# Interface mutations in a minibinder against a DUF1934 protein

A tryptophan on a β-strand is the most distinctive residue of the site examined here, on the DUF1934 domain-containing protein of Insulibacter thermoxylanivorax. A 90-residue minibinder meets this site mainly through its helices 1 and 4. Every structure and outcome below comes from computational prediction, with nothing measured in a laboratory.

Target sequence: MSQRLPVNIKLVSIWDDEQIEQDYKGELYQKGSIVYVRYTEQDEQGGMTRTVVKLSEREIKIMRRGEIESEQTFVLHHKRKGHHRTPAGTLPIVTDTRSMRLEQQNGRWTAAWSYILYVADEPAGTFNLKLNIQEEAI

Starting binder: NLKQKIKVERQFKKILLNVLENKAKKSKDPEEKKQWEEIIKGVEKTKTPEEAFEILYEYKDVTGKLIPFAYLMLEFLEFQAGLTEKEKKQ

Co-folded model of the target and the binder:
Amino acid sequence: MSQRLPVNIKLVSIWDDEQIEQDYKGELYQKGSIVYVRYTEQDEQGGMTRTVVKLSEREIKIMRRGEIESEQTFVLHHKRKGHHRTPAGTLPIVTDTRSMRLEQQNGRWTAAWSYILYVADEPAGTFNLKLNIQEEAI
Amino acid sequence: NLKQKIKVERQFKKILLNVLENKAKKSKDPEEKKQWEEIIKGVEKTKTPEEAFEILYEYKDVTGKLIPFAYLMLEFLEFQAGLTEKEKKQ
């Protein structure tokens, strides 16, 4: 039976040169060298999306269920197909991951990665993401 | 914020034009191809996604299947930019 840790989550997303920052409360679960973090996103209309981020040595995966259903896989130096689904339909997307770094120390987990996003075979920009996860016990 | 909204609108237009150009290139019917080219010229002059959708609806006998895809594409870009409902309408 795996331990679930309450965590504070800070996601920084930079689209080319524009930054947003989002804060969540969630849970972290670690199985071997793989870390899963889960949190809920709520839109202004009260719609709920449950997000799970899988962090592993070779792969970061973001999976969403609820109001938004999506899957984005990031593998260093690889293009990976994903999708973004709403009641309006399913949009295929592609990510080309250019850098990826994962770190863990003393109740803190940090993932930083960069990718080029493609929609309909057109590059939509470069994204730099940083996911900071801190155990809530302090 | 305003900079992220402008980026969304710019990227939406860029991607939409690429999709339209591919439709024109792949069209076998000369009359349909001419309509795609008219749509492209119209969209090139637009300043907002709303104006682009007006063009698409004007030609909906040709663009009908593209319209839901274009809405989904815009919604996705807005999600990526983290725009609020208020910011989407500014």

In the starting complex, binder helix 1 runs past target Trp15 and the acidic Asp16, Glu18 and Glu122, while helix 4 covers a largely hydrophobic patch around target Leu91, Ile93, Leu117 and Val119. All mutations are in the binder. Each variant is built on, and compared with, the baseline, meaning the best design so far.

## 1. Ile15 to Leu and Phe69 to Met

Mutating Ile15 to Leu and Phe69 to Met gives a poorer predicted binder. In helix 1, residue 15 trades target Val119 and Glu122 for Trp15 and Ala124. In helix 4, Met69 keeps target Leu91 and adds Val119 and Ala120. The binder shifts, and its Lys7 loses a salt bridge to target Asp16 while other contacts form. Neither mutation can be blamed separately.

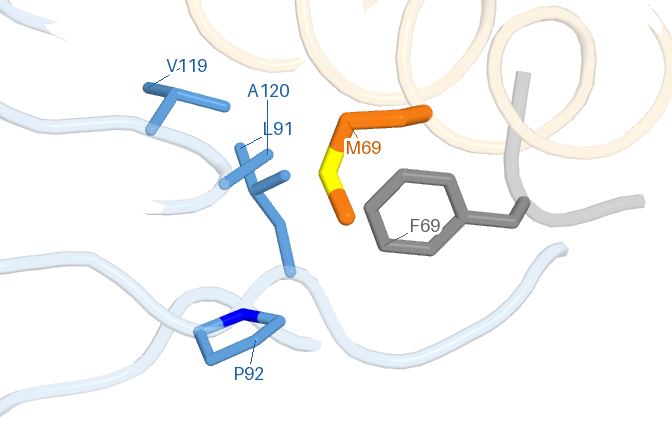
Phe69 to Met near target Leu91, Val119 and Ala120, with the old side chain gray, the new one orange and target residues blue. Each close-up shows one of several predicted models, with close polar atoms joined by dashes; the text counts only contacts that most of the models share.

## 2. Phe79 to Tyr

Phe79 to Tyr, in helix 4, is predicted to be advantageous. The ring still rests against target Arg64, Ile68 and His84, and the added hydroxyl hydrogen-bonds to target Glu41 and Arg64. Tyrosine probably suits this spot by engaging charged neighbours without giving up aromatic packing. It joins the baseline.

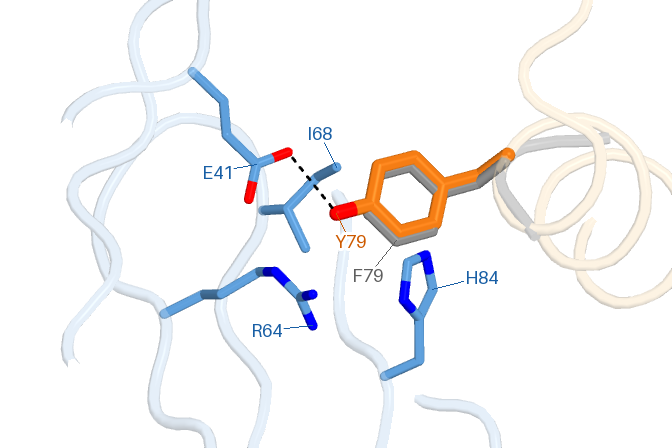
Phe79 to Tyr among target Glu41, Arg64, Ile68 and His84.

## 3. Lys7 to Arg and Leu77 to Glu

With Lys7 to Arg and Leu77 to Glu, predicted affinity is much lower. Both original residues touch target Trp15, and Lys7 pairs with target Asp16. The variant cannot be placed reliably, so its contacts are unknown. Burying a carboxylate beside the tryptophan is a plausible cause, although the mutations are not separated.

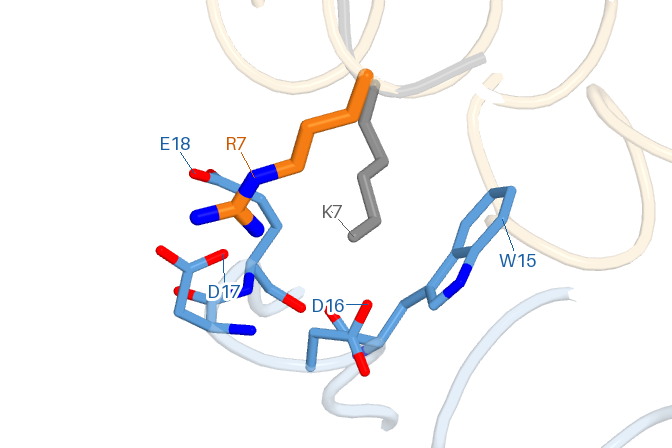
Lys7 to Arg, overlaid on the earlier pose, near target Trp15, Asp16 and Glu18.

## 4. Gly82 to Phe

Gly82 to Phe, in the loop after helix 4, is predicted to destabilize the complex greatly. Glycine grazes target Ile20, and the ring only brushes Ile20 and Gln22. Elsewhere, binder Gln4 and Glu75 lose their hydrogen bonds to target Gln19 and Thr86, respectively. The loop may need glycine's backbone freedom.

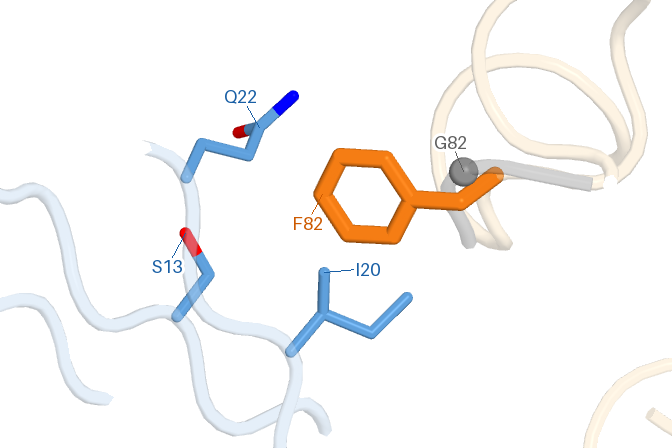
Gly82 to Phe near target Ser13, Ile20 and Gln22.

## 5. Leu77 to Phe

Changing Leu77 to Phe makes the modelled interaction stronger. Leucine reaches only target Trp15 from helix 4, whereas phenylalanine spans Trp15, Val119 and Ala124. Binder Phe76 gives up its contact with target Val119, but the new ring appears to fill this hydrophobic space better. Phe77 is carried forward.

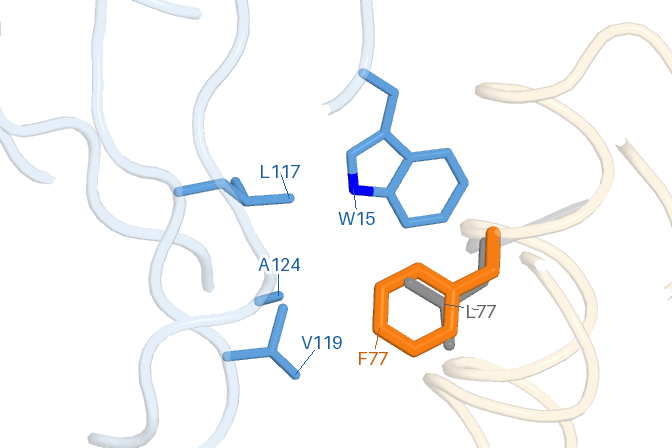
Leu77 to Phe among target Trp15, Leu117, Val119 and Ala124.

## 6. Lys3 to Arg

Lys3 to Arg, near the start of helix 1, is predicted to be tolerated, with no clear gain. Arginine keeps the contact with target Glu18 and adds a salt bridge to it, perhaps too exposed to water to contribute much. The baseline keeps lysine.

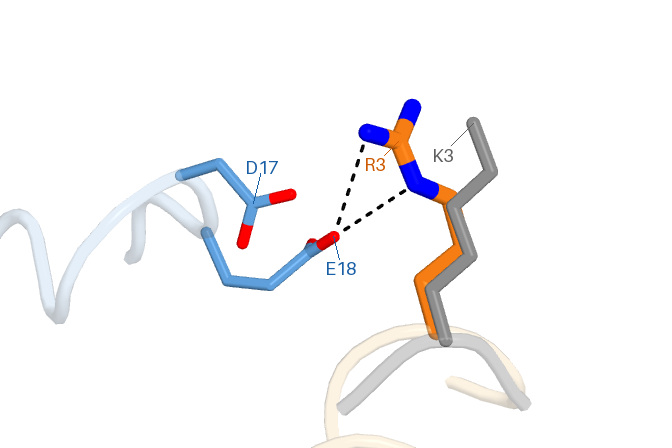
Lys3 to Arg beside target Asp17 and Glu18.

## 7. Phe76 to Val and Ala81 to Ile

Together, Phe76 to Val and Ala81 to Ile are predicted to be severely damaging. In the baseline, Phe76 sits among target His84, Leu91, Ile93 and Leu117, and Ala81 lies against target Trp15. No dependable arrangement emerges for the variant. Valine may leave a cavity, isoleucine may crowd the tryptophan, or both.

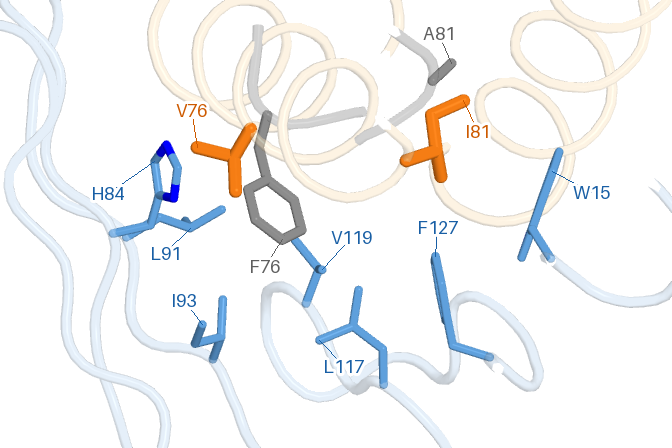
Phe76 to Val and Ala81 to Ile, with target Trp15, His84, Leu91, Ile93 and Leu117.

## 8. Phe76 to Met

Phe76 to Met yields a far poorer predicted binder. Methionine retains target His84, Leu91 and Ile93 but misses Leu117, and binder Phe77 loses target Val119. Hydrophobicity alone seems insufficient in this pocket, where a flexible chain is a poor substitute for a broad, rigid ring.

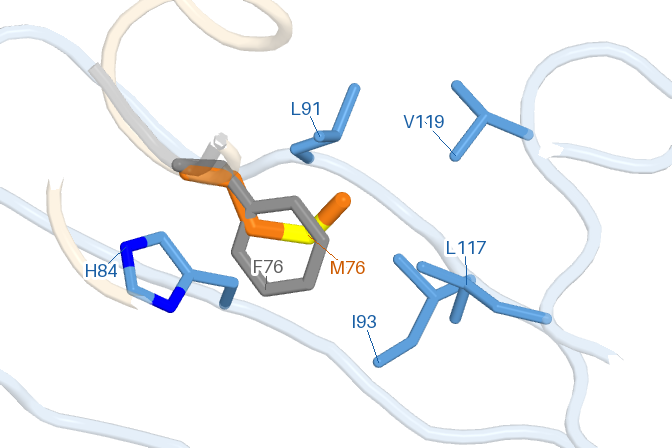
Phe76 to Met among target His84, Leu91, Ile93 and Leu117.

## 9. Gln4 to Val and Gly82 to Val

On mutating Gln4 to Val and Gly82 to Val, the modelled interaction gets much weaker. Residue 4 loses its hydrogen bond to the target Gln19 backbone and its contact with Ile20, while Val82 merely skims target Asp43. The binder moves, separating its Ala81 from target Trp15. A loop that needs glycine would again fit, but losing Gln4 could matter as much.

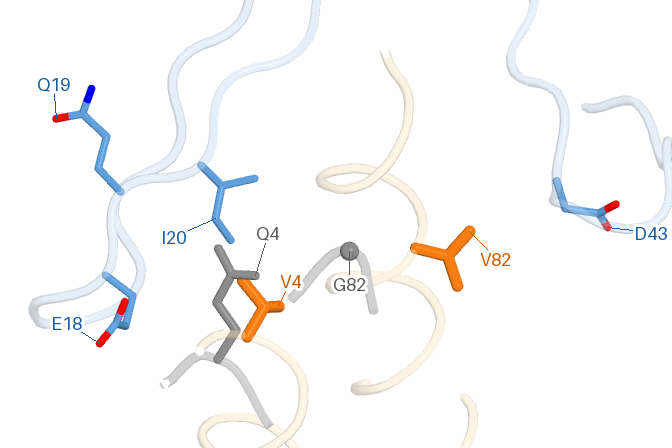
Gln4 to Val and Gly82 to Val, with target Glu18, Gln19, Ile20 and Asp43.

## 10. Ile15 to His and Tyr71 to Trp

Combining Ile15 to His with Tyr71 to Trp lowers predicted affinity. Where isoleucine touches target Glu122, histidine also reaches Val119 and Ala124 and hydrogen-bonds to the backbone of Glu122 and Pro123. In helix 4, Trp71 loses tyrosine's contact with target Ala88. That loss, or the cost of partly burying histidine, may outweigh the gains.

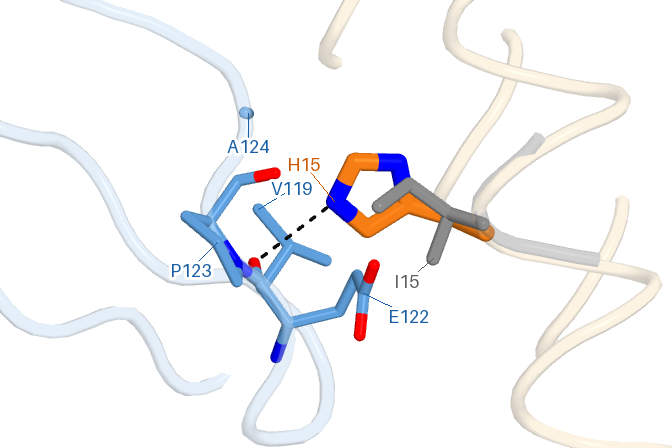
Ile15 to His beside target Val119, Glu122, Pro123 and Ala124.

## 11. Thr84 to Val

The loop mutation Thr84 to Val is predicted to be highly damaging. Threonine only just reaches target Glu44, and valine makes no lasting contact. The adjacent binder Glu85 loses its backbone hydrogen bond to Glu44, though also an unfavorable approach of like charges. Because the two side chains are similar in size, the threonine hydroxyl may help to shape the loop.

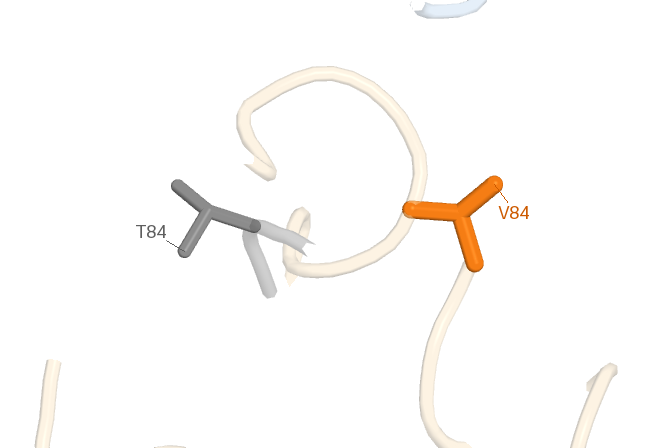
Thr84 to Val, with the old binder overlaid on the new pose and no target residue near enough to draw.

## 12. Phe76 to Arg

For Phe76 to Arg, predicted affinity is far lower. The ring that fills the pocket at target Leu91, Ile93 and Leu117 is gone, and the binder's placement becomes uncertain. A charged group is probably costly among these nonpolar side chains.

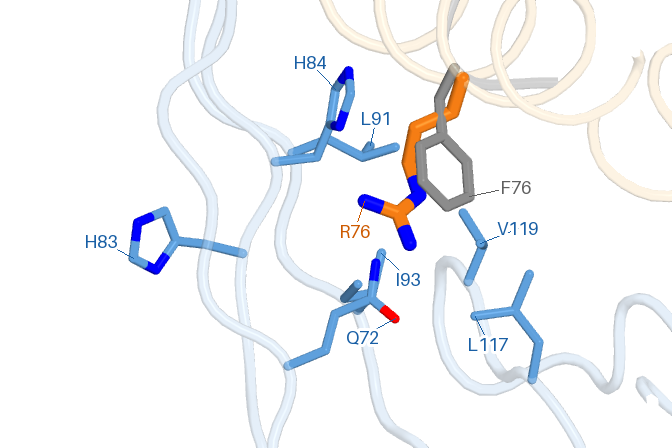
Phe76 to Arg, overlaid on the earlier pose, near target His84, Leu91, Ile93 and Leu117.

## 13. Phe77 to Met

Phe77 to Met sharply weakens the modelled interaction. Methionine holds target Trp15 and Ala124 but not Val119, which binder Phe76 picks up, and binder Gln80 loses target Trp15. Leucine here also misses Val119, suggesting that the aromatic ring best bridges this space.

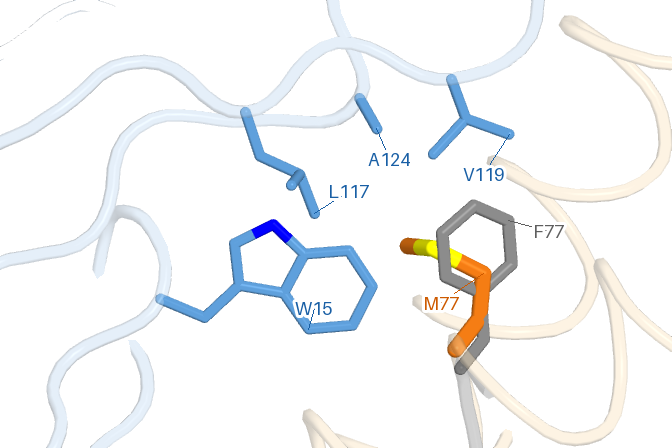
Phe77 to Met among target Trp15, Leu117, Val119 and Ala124.

## 14. Phe76 to Trp and Phe77 to Arg

Pairing Phe76 to Trp with Phe77 to Arg is predicted to destabilize the complex severely. Both phenylalanines covering the target from Trp15 to Leu91 are replaced, and the new contacts cannot be assigned with confidence. Excess bulk at 76 and buried charge at 77 are both possible causes.

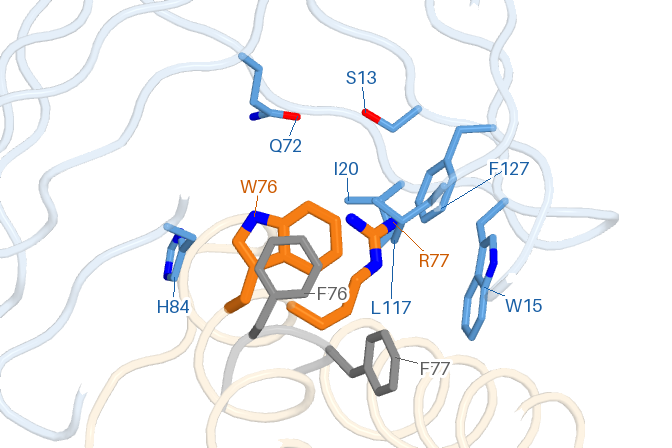
Phe76 to Trp and Phe77 to Arg, with target Trp15, His84, Leu117 and Phe127.

## 15. Met73 to Val

Met73 to Val, in helix 4, leaves predicted affinity essentially unchanged. Either side chain touches target Val119, so a smaller hydrophobic residue appears sufficient. A salt bridge forms between binder Lys14 and target Glu122 without evident net benefit. Methionine stays in the baseline.

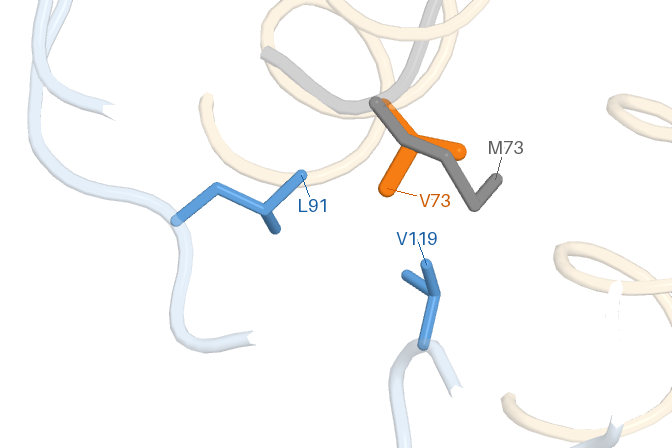
Met73 to Val near target Leu91 and Val119.

## 16. Asn22 to Lys and Pro68 to Gln

Asn22 to Lys and Pro68 to Gln are jointly predicted to stabilize the complex. In helix 1, asparagine scarcely reaches target Glu122, whereas the longer, positive lysine forms a salt bridge with it. In helix 4, proline has no consistent partner, but glutamine hydrogen-bonds to the target Ala88 backbone. Binder Ile15 and Phe69 also gain packing. Either mutation could account for the improvement, and both are kept.

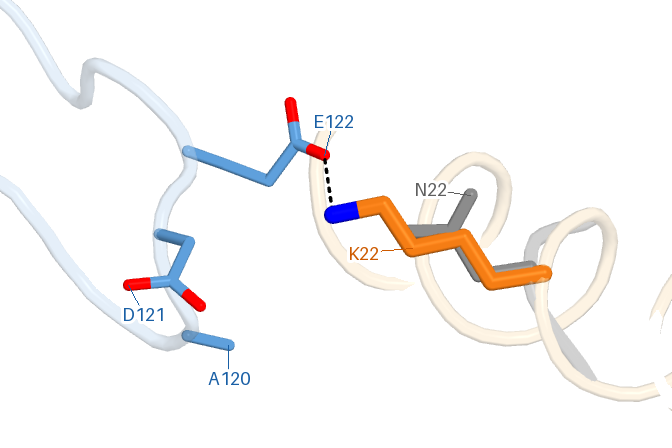
Asn22 to Lys near target Ala120, Asp121 and Glu122.

## The resulting design and what the target favors

The best design carries Phe79 to Tyr, Leu77 to Phe, Asn22 to Lys and Pro68 to Gln, and is a far better predicted binder than the starting one.

Final binder: NLKQKIKVERQFKKILLNVLEKKAKKSKDPEEKKQWEEIIKGVEKTKTPEEAFEILYEYKDVTGKLIQFAYLMLEFFEYQAGLTEKEKKQ

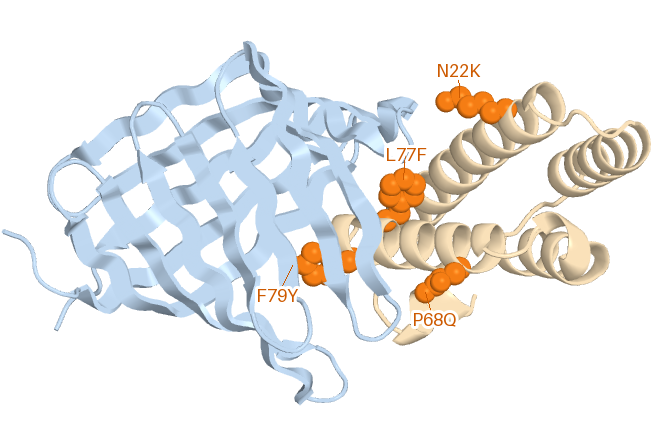
The final complex, with the target pale blue, the binder pale orange and side chains that differ from the start as orange spheres.

The predictions favor an aromatic core on binder helix 4. Phe76 fills the pocket of target His84, Leu91, Ile93 and Leu117, Phe77 bridges target Trp15, Val119 and Ala124, and Tyr79 offers a hydroxyl to target Glu41 and Arg64. Around this core they favor polar side chains long enough to find a partner, with binder Lys22 and Gln68, tested only together, reaching target Glu122 and the Ala88 backbone. Binder positions 3 and 73 accept a similar residue, basic and hydrophobic respectively.

The predictions disfavor methionine at binder position 76 or 77, and every variant with a charge at either fares much worse. They also favor keeping Gly82 and Thr84 in the binder's loop, even though these residues hardly meet the target.